# Side-chain swaps in a nanobody against CbiT

The target was the CbiT subunit of bacterial precorrin-6Y C5,15-methyltransferase (decarboxylating).

Target sequence: MRALTLGRLAPAPGELLWDVGAGSGSIGIEWMRAHPSCQAIAIESHAERQRFIEHNRDALGVPGLQLVAGRAPDALARLTAPDAIFIGGGASAPGVLDACWSALKPGGRLVANAVTLQGELALAAWRDAHGGTLTRVSLAHAEPLGRFDTWRQPLPVTLYDVRKPDPAATAFTDLA

Starting nanobody: EVQLVESGGGLVQAGGSLRLSCVASGITSGLKSMAWYRQPPGNERDWVATIFGGLTFYADSVKGRFTVSRDNAKNTLYLQMNSLEPEDTATYYCWDSTRQIWGQGTLVTVSS

Folding the sequences together gives this model.
């Protein structure tokens, strides 16, 4: 799941990611490991997860990962505008998608995951208004069942990705 | 019909300040996500700043010098431009992201 998410974010040198609802910080950390000049801000409201992020950034050699303790959208105030945004959960929370979209630089990428019906509905509604791609991912892992093996299938994940249009580029095309 | 009208442009010396206004007419539901763009002579239109609710965001080239704000009672968007440099010379446009409409633009010229 992380490899697919990171592929859709498409890290490029010098770019800034917002990792919104960062959890363990894994996406922000992998983003920064893609190139030494990649930067990330992890936004996380849970104190235990914040401690996980601090531990993981030090252990994985990305001490420059900035941690913002707070809940989106309010915690997004006065942050540097990002080139890419990841929303790992909570996309259905009021104002989160709108605030992230407004903050995203023109031409930037937004990627979001959901495992709940409410999250999926919010992403589907966003896609209806703004375009982009919905992908449902279902994986199963082989695991022991006594002296045999069986499949363990976690909840399916809805992956949404979209590029924010640059209205300056569209304006030139429309006026022609 | 919704229209955006910018004003406050003009000629200013380097190091000076200007305040641009963008008045929205024909709006009944207020402003939501608004932005400033600028087009230097002979160049592409570039993003300058965005405002959404209490959140403000800036291009690196203007951060610390420009401040975007709005007055919802007047349906007016502002851009306070301080410490102006000749490279800030451009036509400045306001953009309503929700309605996807441009203003007519206002010319700012910064002389050395």
């Amino acid at each position: 799941m992380r490899a697919l998410t990171l592929g859709r974010l498409a890290p490029a040198p010098g770019e800034l990611l917002w990792d919104v609802g960062a959890g363990s910080g894994s996406i922000g950390i992998e983003w920064m490991r893609a190139h030494p000049s990649c930067q990330a801000i992890a936004i996380e409201s849970h104190a235990e997860r914040q401690r996980f992020i601090e531990h993981n950034r030090d252990a994985l050699g990305v001490p420059g990962l900035q941690l913002v303790a707070g809940r989106a959208p309010d915690a997004l105030a006065r942050l540097t505008a990002p080139d890419a945004i990841f929303i790992g959960g909570g996309a259905s929370a009021p104002g989160v998608l709108d605030a992230c979209w407004s903050a995203l630089k023109p031409g930037g990428r937004l990627v979001a995951n959901a495992v709940t019906l409410q999250g999926e509905l919010a992403l589907a509604a966003w896609r209806d208004a703004h375009g982009g791609t919905l992908t449902r991912v279902s994986l199963a892992h082989a695991e022991p069942l006594g002296r045999f093996d069986t499949w363990r299938q976690p909840l399916p994940v809805t992956l949404y990705d979209v590029r924010k249009p640059d209205p300056a580029a569209t304006a030139f095309t429309d006026l022609a | 019909e919704v229209q955006l009208v910018e004003s406050g442009g003009g000629l200013v010396q380097a190091g000076g300040s200007l305040r641009l206004s963008c008045v929205a007419s024909g709006i009944t539901s207020g402003l939501k996500s608004m932005a400033w763009y600028r087009q230097p002579p002979g160049n592409e239109r570039d993003w300058v700043a965005t405002i959404f609710g209490g959140l403000t965001f800036y291009a690196d080239s203007v951060k610390g010098r420009f401040t975007v704000s709005r007055d919802n009672a007047k349906n007016t968007l502002y851009l306070q431009m301080n410490s102006l440099e000749p490279e800030d010379t451009a036509t400045y446009y306001c953009w309503d992201s929700t309605r996807q409409i441009w203003g007519q633009g206002t010319l700012v010229t910064v002389s050395s």

All structures and outcomes described here were predicted computationally, and none was tested by experiment.

## The hydrophobic contacts of CDR2 and CDR3

The first step swapped binder leucine 55 to serine (numbering is sequential along each chain), and predicted binding was greatly reduced. Leu55, in CDR2, had rested against Ala77 in a target loop, whereas the variant could not be placed on the target with confidence. Serine is short and polar, and probably could not replace that nonpolar contact. The starting design remained the parent sequence, the one on which the next swap was made.

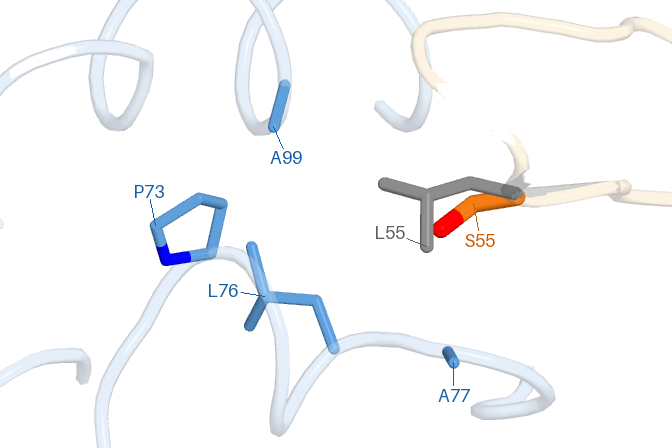
Leucine 55 (gray) to serine (orange), overlaid on the parent pose, with target Pro73, Leu76, Ala77 and Ala99 in blue. Here and below, any dashes link polar atoms that lie close in one sampled model; the text follows the consensus of the predictions, so the two can differ.

Swapping phenylalanine 52 to methionine, also in CDR2, gave a much poorer predicted binder. The ring had lain against Asp98, Ala99 and Ser102 of a target helix, while methionine met target Leu76 and Ala99 with the nanobody bound in a different pose. A flexible chain may have lacked the flat surface that helped set the original orientation.

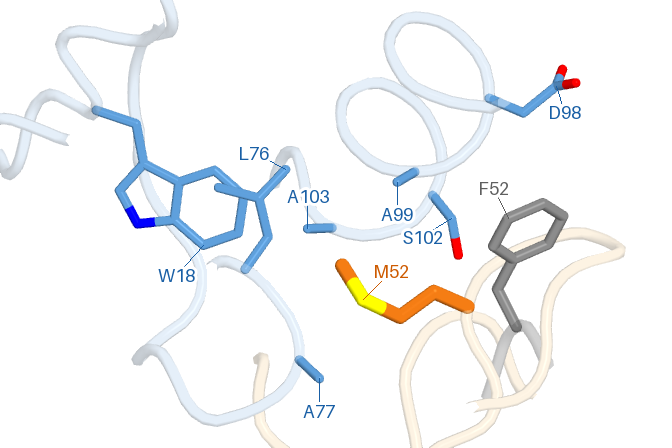
Phenylalanine 52 to methionine, with target residues including Leu76, Asp98, Ala99 and Ser102.

With leucine 55 changed to lysine, the design scored far below the parent sequence. No reliable pose remained to show what became of the contact with target Ala77. Lysine has a long aliphatic stem, but its charged tip plausibly suited this nonpolar spot poorly.

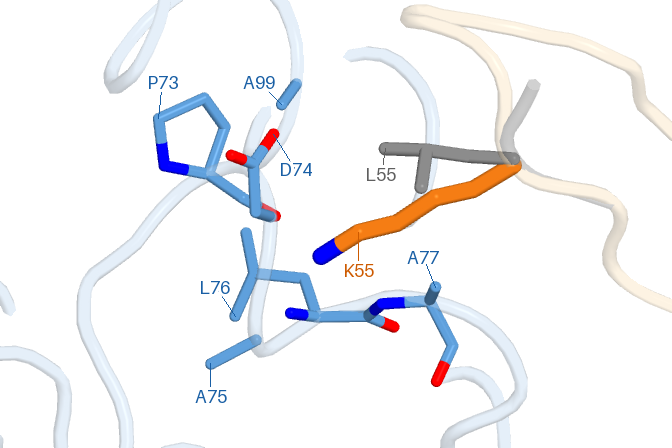
Leucine 55 to lysine, overlaid on the parent pose near target Pro73, Asp74, Leu76 and Ala77.

In CDR3, the swap of tryptophan 95 to isoleucine made the modelled interaction much weaker. Trp95 had packed against target Pro167, as had binder Tyr37 and Trp102, and without it the placement of the nanobody became uncertain. Proline rings sit well against aromatic faces, which isoleucine cannot offer.

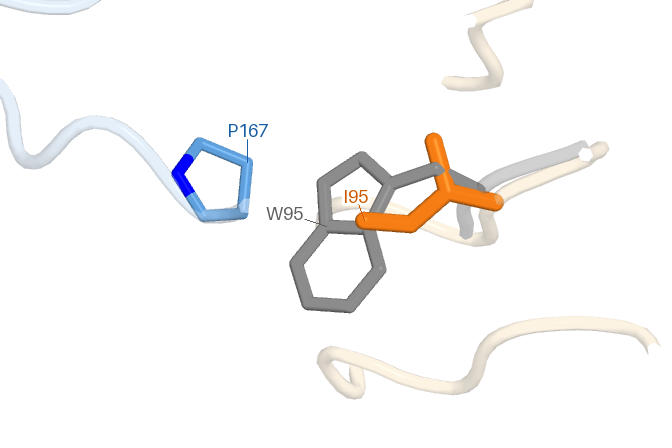
Tryptophan 95 to isoleucine, overlaid on the parent pose beside target Pro167.

## The surface around target Ser102 and Ala77

Predicted binding fell sharply when threonine 50 was swapped to leucine. This CDR2 residue had touched target Ser102, and the variant had no dependable binding mode. Leucine is larger and has no hydroxyl, so it may have crowded the helix or mismatched the polar serine.

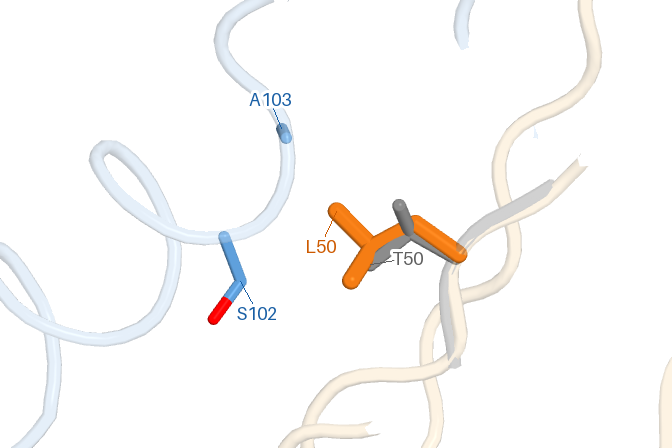
Threonine 50 to leucine, overlaid on the parent pose with target Ser102 and Ala103.

The next step, leucine 55 to isoleucine, scored far below the parent sequence. Where leucine had reached target Ala77, the variant yielded no trustworthy arrangement. Since these side chains share their size and hydrophobicity, the result suggested that shape mattered too, with isoleucine branching closer to the backbone.

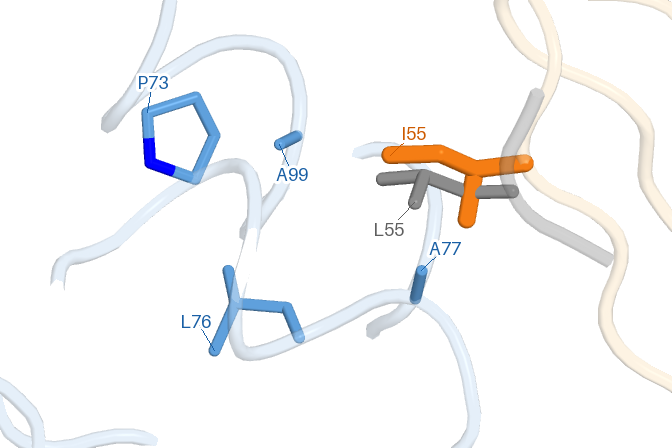
Leucine 55 to isoleucine, with target Pro73, Leu76, Ala77 and Ala99.

In CDR1, changing serine 33 to asparagine produced a far poorer predicted binder. Ser33 had formed a hydrogen bond to target Ser102, and the new complex was too uncertain to assign contacts. Asparagine can also form hydrogen bonds, but its longer amide perhaps did not fit the spacing of the original.

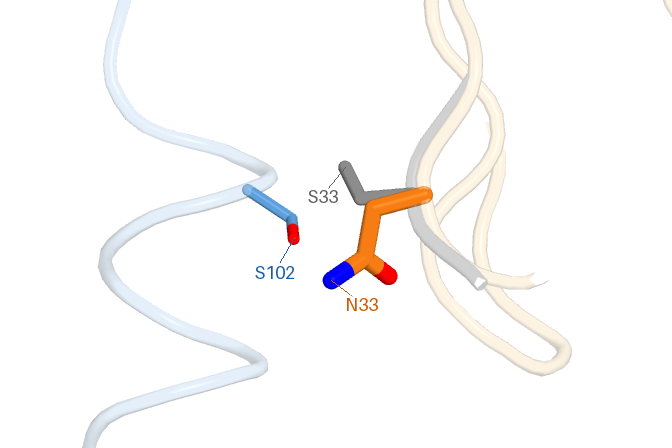
Serine 33 to asparagine, overlaid on the parent pose next to target Ser102.

The modelled interaction became much weaker on swapping threonine 50 to isoleucine. The pose that had brought Thr50 against target Ser102 was no longer predicted with confidence. Isoleucine retains threonine's branching, so this result and that for leucine pointed to added bulk or the missing hydroxyl, without separating the two.

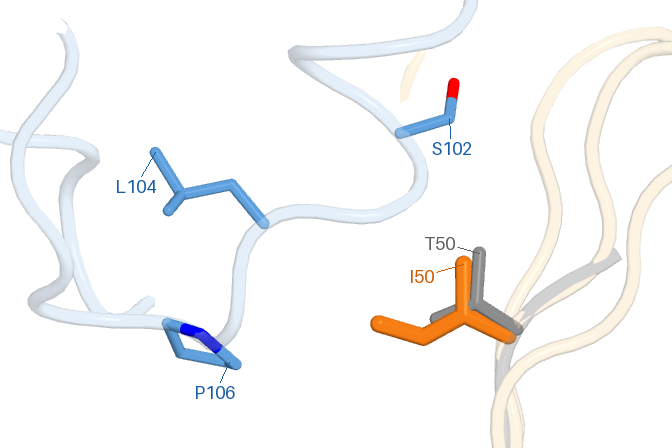
Threonine 50 to isoleucine, overlaid on the parent pose with target Ser102, Leu104 and Pro106.

Changing phenylalanine 57 to methionine in CDR2 greatly reduced predicted binding. The ring had nestled against target Trp18, Ala81 and Ala103, but the variant found no convincing position. Methionine is also hydrophobic, which suggested that this patch called for a broad, rigid ring.

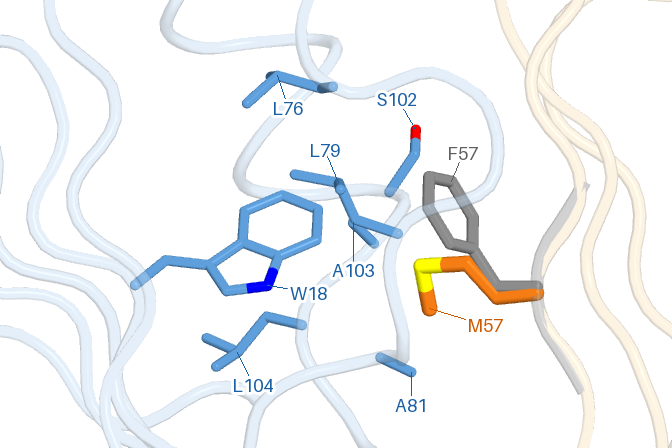
Phenylalanine 57 to methionine, overlaid on the parent pose with target residues including Trp18, Ala81 and Ala103.

The swap of leucine 55 to proline scored far below the parent sequence. The packing against target Ala77 gave way to an uncertain complex. Proline has less reach than leucine and restricts the backbone, so it may have both shortened the contact and distorted CDR2.

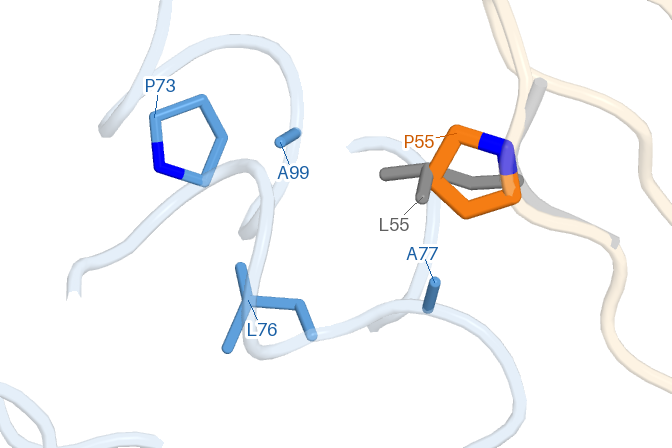
Leucine 55 to proline, overlaid on the parent pose near target Pro73, Leu76, Ala77 and Ala99.

Changing phenylalanine 52 to arginine weakened the modelled interaction severely. Arginine might in principle have paired with target Asp98, which the ring had touched, but no reliable pose emerged. A long, charged chain was probably a poor substitute for the ring over target Ala99 and Ser102. The parent sequence was still the starting design.

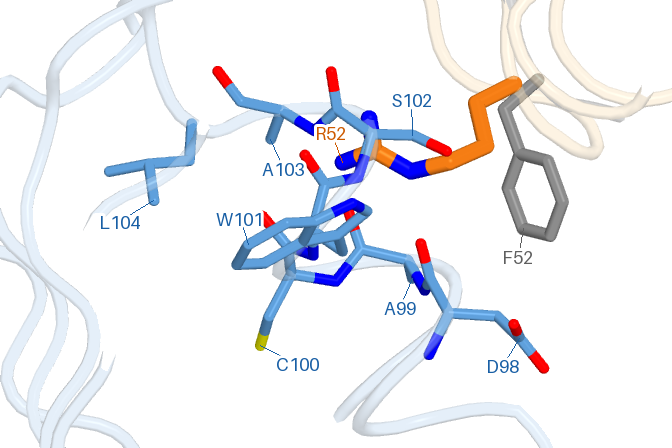
Phenylalanine 52 to arginine, overlaid on the parent pose along target Asp98 to Leu104.

## CDR3 and the strand bearing target Lys164

Swapping serine 97 to glutamate improved predicted binding. Ser97, in CDR3, had made no consistent contact with the target, whereas Glu97 formed a salt bridge with target Lys164. The added length and negative charge likely accounted for the gain, which came despite binder Tyr37 losing its contact with target Ala168. This variant became the parent sequence.

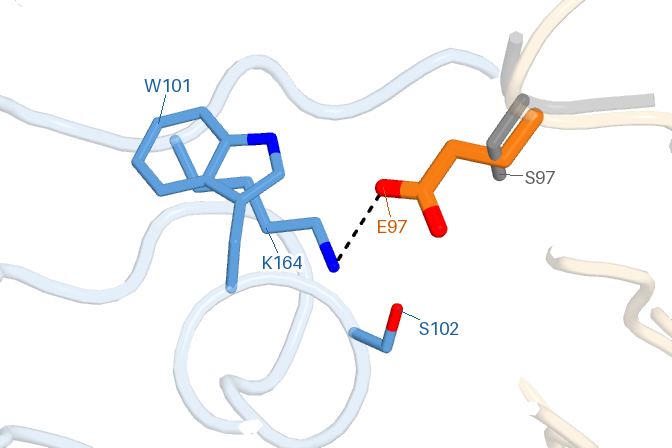
Serine 97 to glutamate, with target Trp101, Ser102 and Lys164.

## The aromatic positions of CDR2

With Glu97 in place, the swap of phenylalanine 52 to serine gave a poorer predicted binder and was not kept. Packing across target Asp98, Ala99 and Ser102 was replaced by a hydrogen bond to Ser102, while binder Ser33 lost its own bond to that residue. Binder Tyr37, Leu55 and Phe57 gained contacts with target Ala168, Ala99 and Ser102, respectively, but these apparently did not make up for the changes around the missing ring.

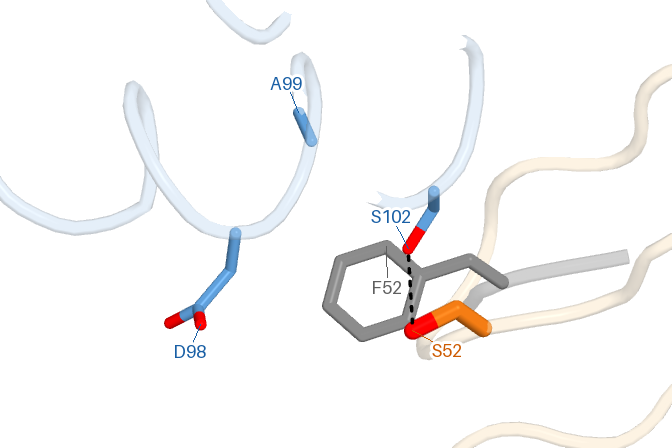
Phenylalanine 52 to serine, with target Asp98, Ala99 and Ser102.

The swap of phenylalanine 52 to tyrosine scored above the parent sequence and was carried forward with Glu97. Tyr52 covered the same target residues, Asp98, Ala99 and Ser102, while binder Trp47 lost a contact with target Lys105. The contacts alone did not explain the gain. A hydroxyl on the ring may have suited this partly polar surface, although no new hydrogen bond appeared.

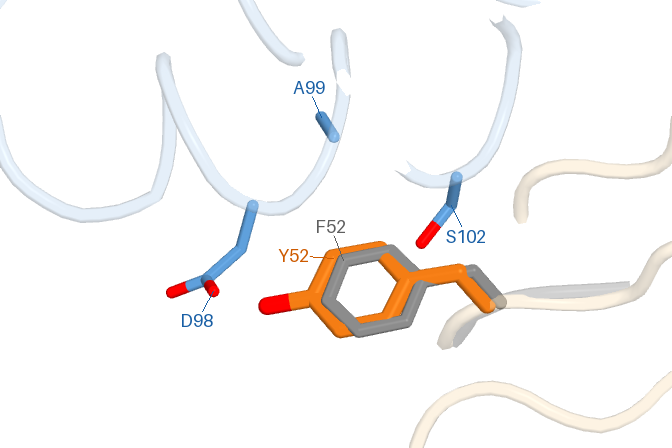
Phenylalanine 52 to tyrosine, with target Asp98, Ala99 and Ser102.

When phenylalanine 57 was swapped to tryptophan, the modelled interaction grew stronger, and the swap was retained. Trp57 preserved the packing against target Trp18 and Ala103, extended it to Leu76 and Ser102, and formed a hydrogen bond to the Leu76 backbone. The indole's larger face and NH donor plausibly outweighed the accompanying loss of the salt bridge between binder Glu97 and target Lys164.

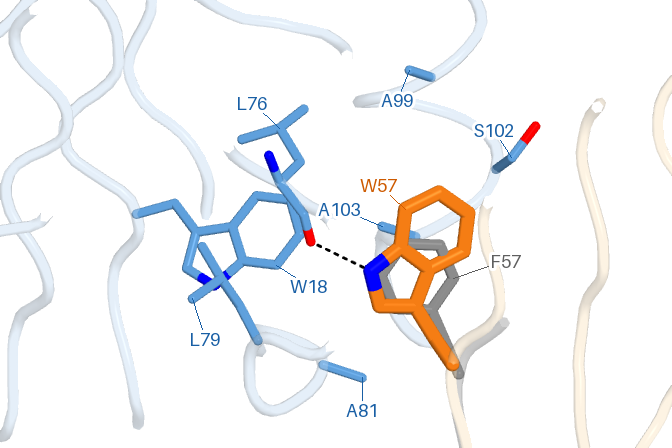
Phenylalanine 57 to tryptophan, with target residues including Trp18, Leu76, Ser102 and Ala103.

## The interface as a whole

The best design combined Tyr52, Trp57 and Glu97. It scored far above the starting nanobody, and its interface was predicted with confidence.

Final sequence: EVQLVESGGGLVQAGGSLRLSCVASGITSGLKSMAWYRQPPGNERDWVATIYGGLTWYADSVKGRFTVSRDNAKNTLYLQMNSLEPEDTATYYCWDETRQIWGQGTLVTVSS

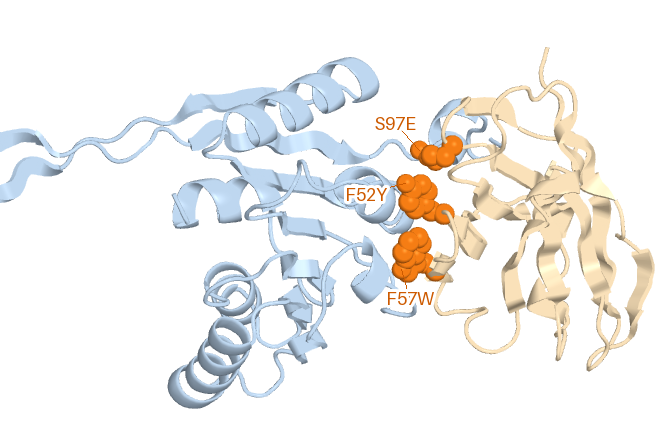
The final complex, with the target in pale blue, the binder in pale orange and side chains that differ from the start as orange spheres.

The predictions favored a binder that presented aromatic CDR2 side chains to the target surface around Ser102: tyrosine at position 52 along the helix, and tryptophan at 57 against target Trp18, Leu76 and Ala103. Beside them, they favored the small hydroxyl-bearing Ser33 and Thr50, and leucine at 55 against target Pro73 and Ala77. Binder Trp95, with Tyr37 and Trp102, supplied an aromatic setting for target Pro167. Glutamate at 97 was favored when introduced, though its salt bridge did not persist and its value in the final design was not tested separately. Binder Arg45, Trp47 and Lys63 added framework contacts but were never varied.

The predictions argued against non-aromatic replacements at binder positions 52, 57 and 95, larger side chains at 33 and 50, and every alternative tried at 55, even isoleucine.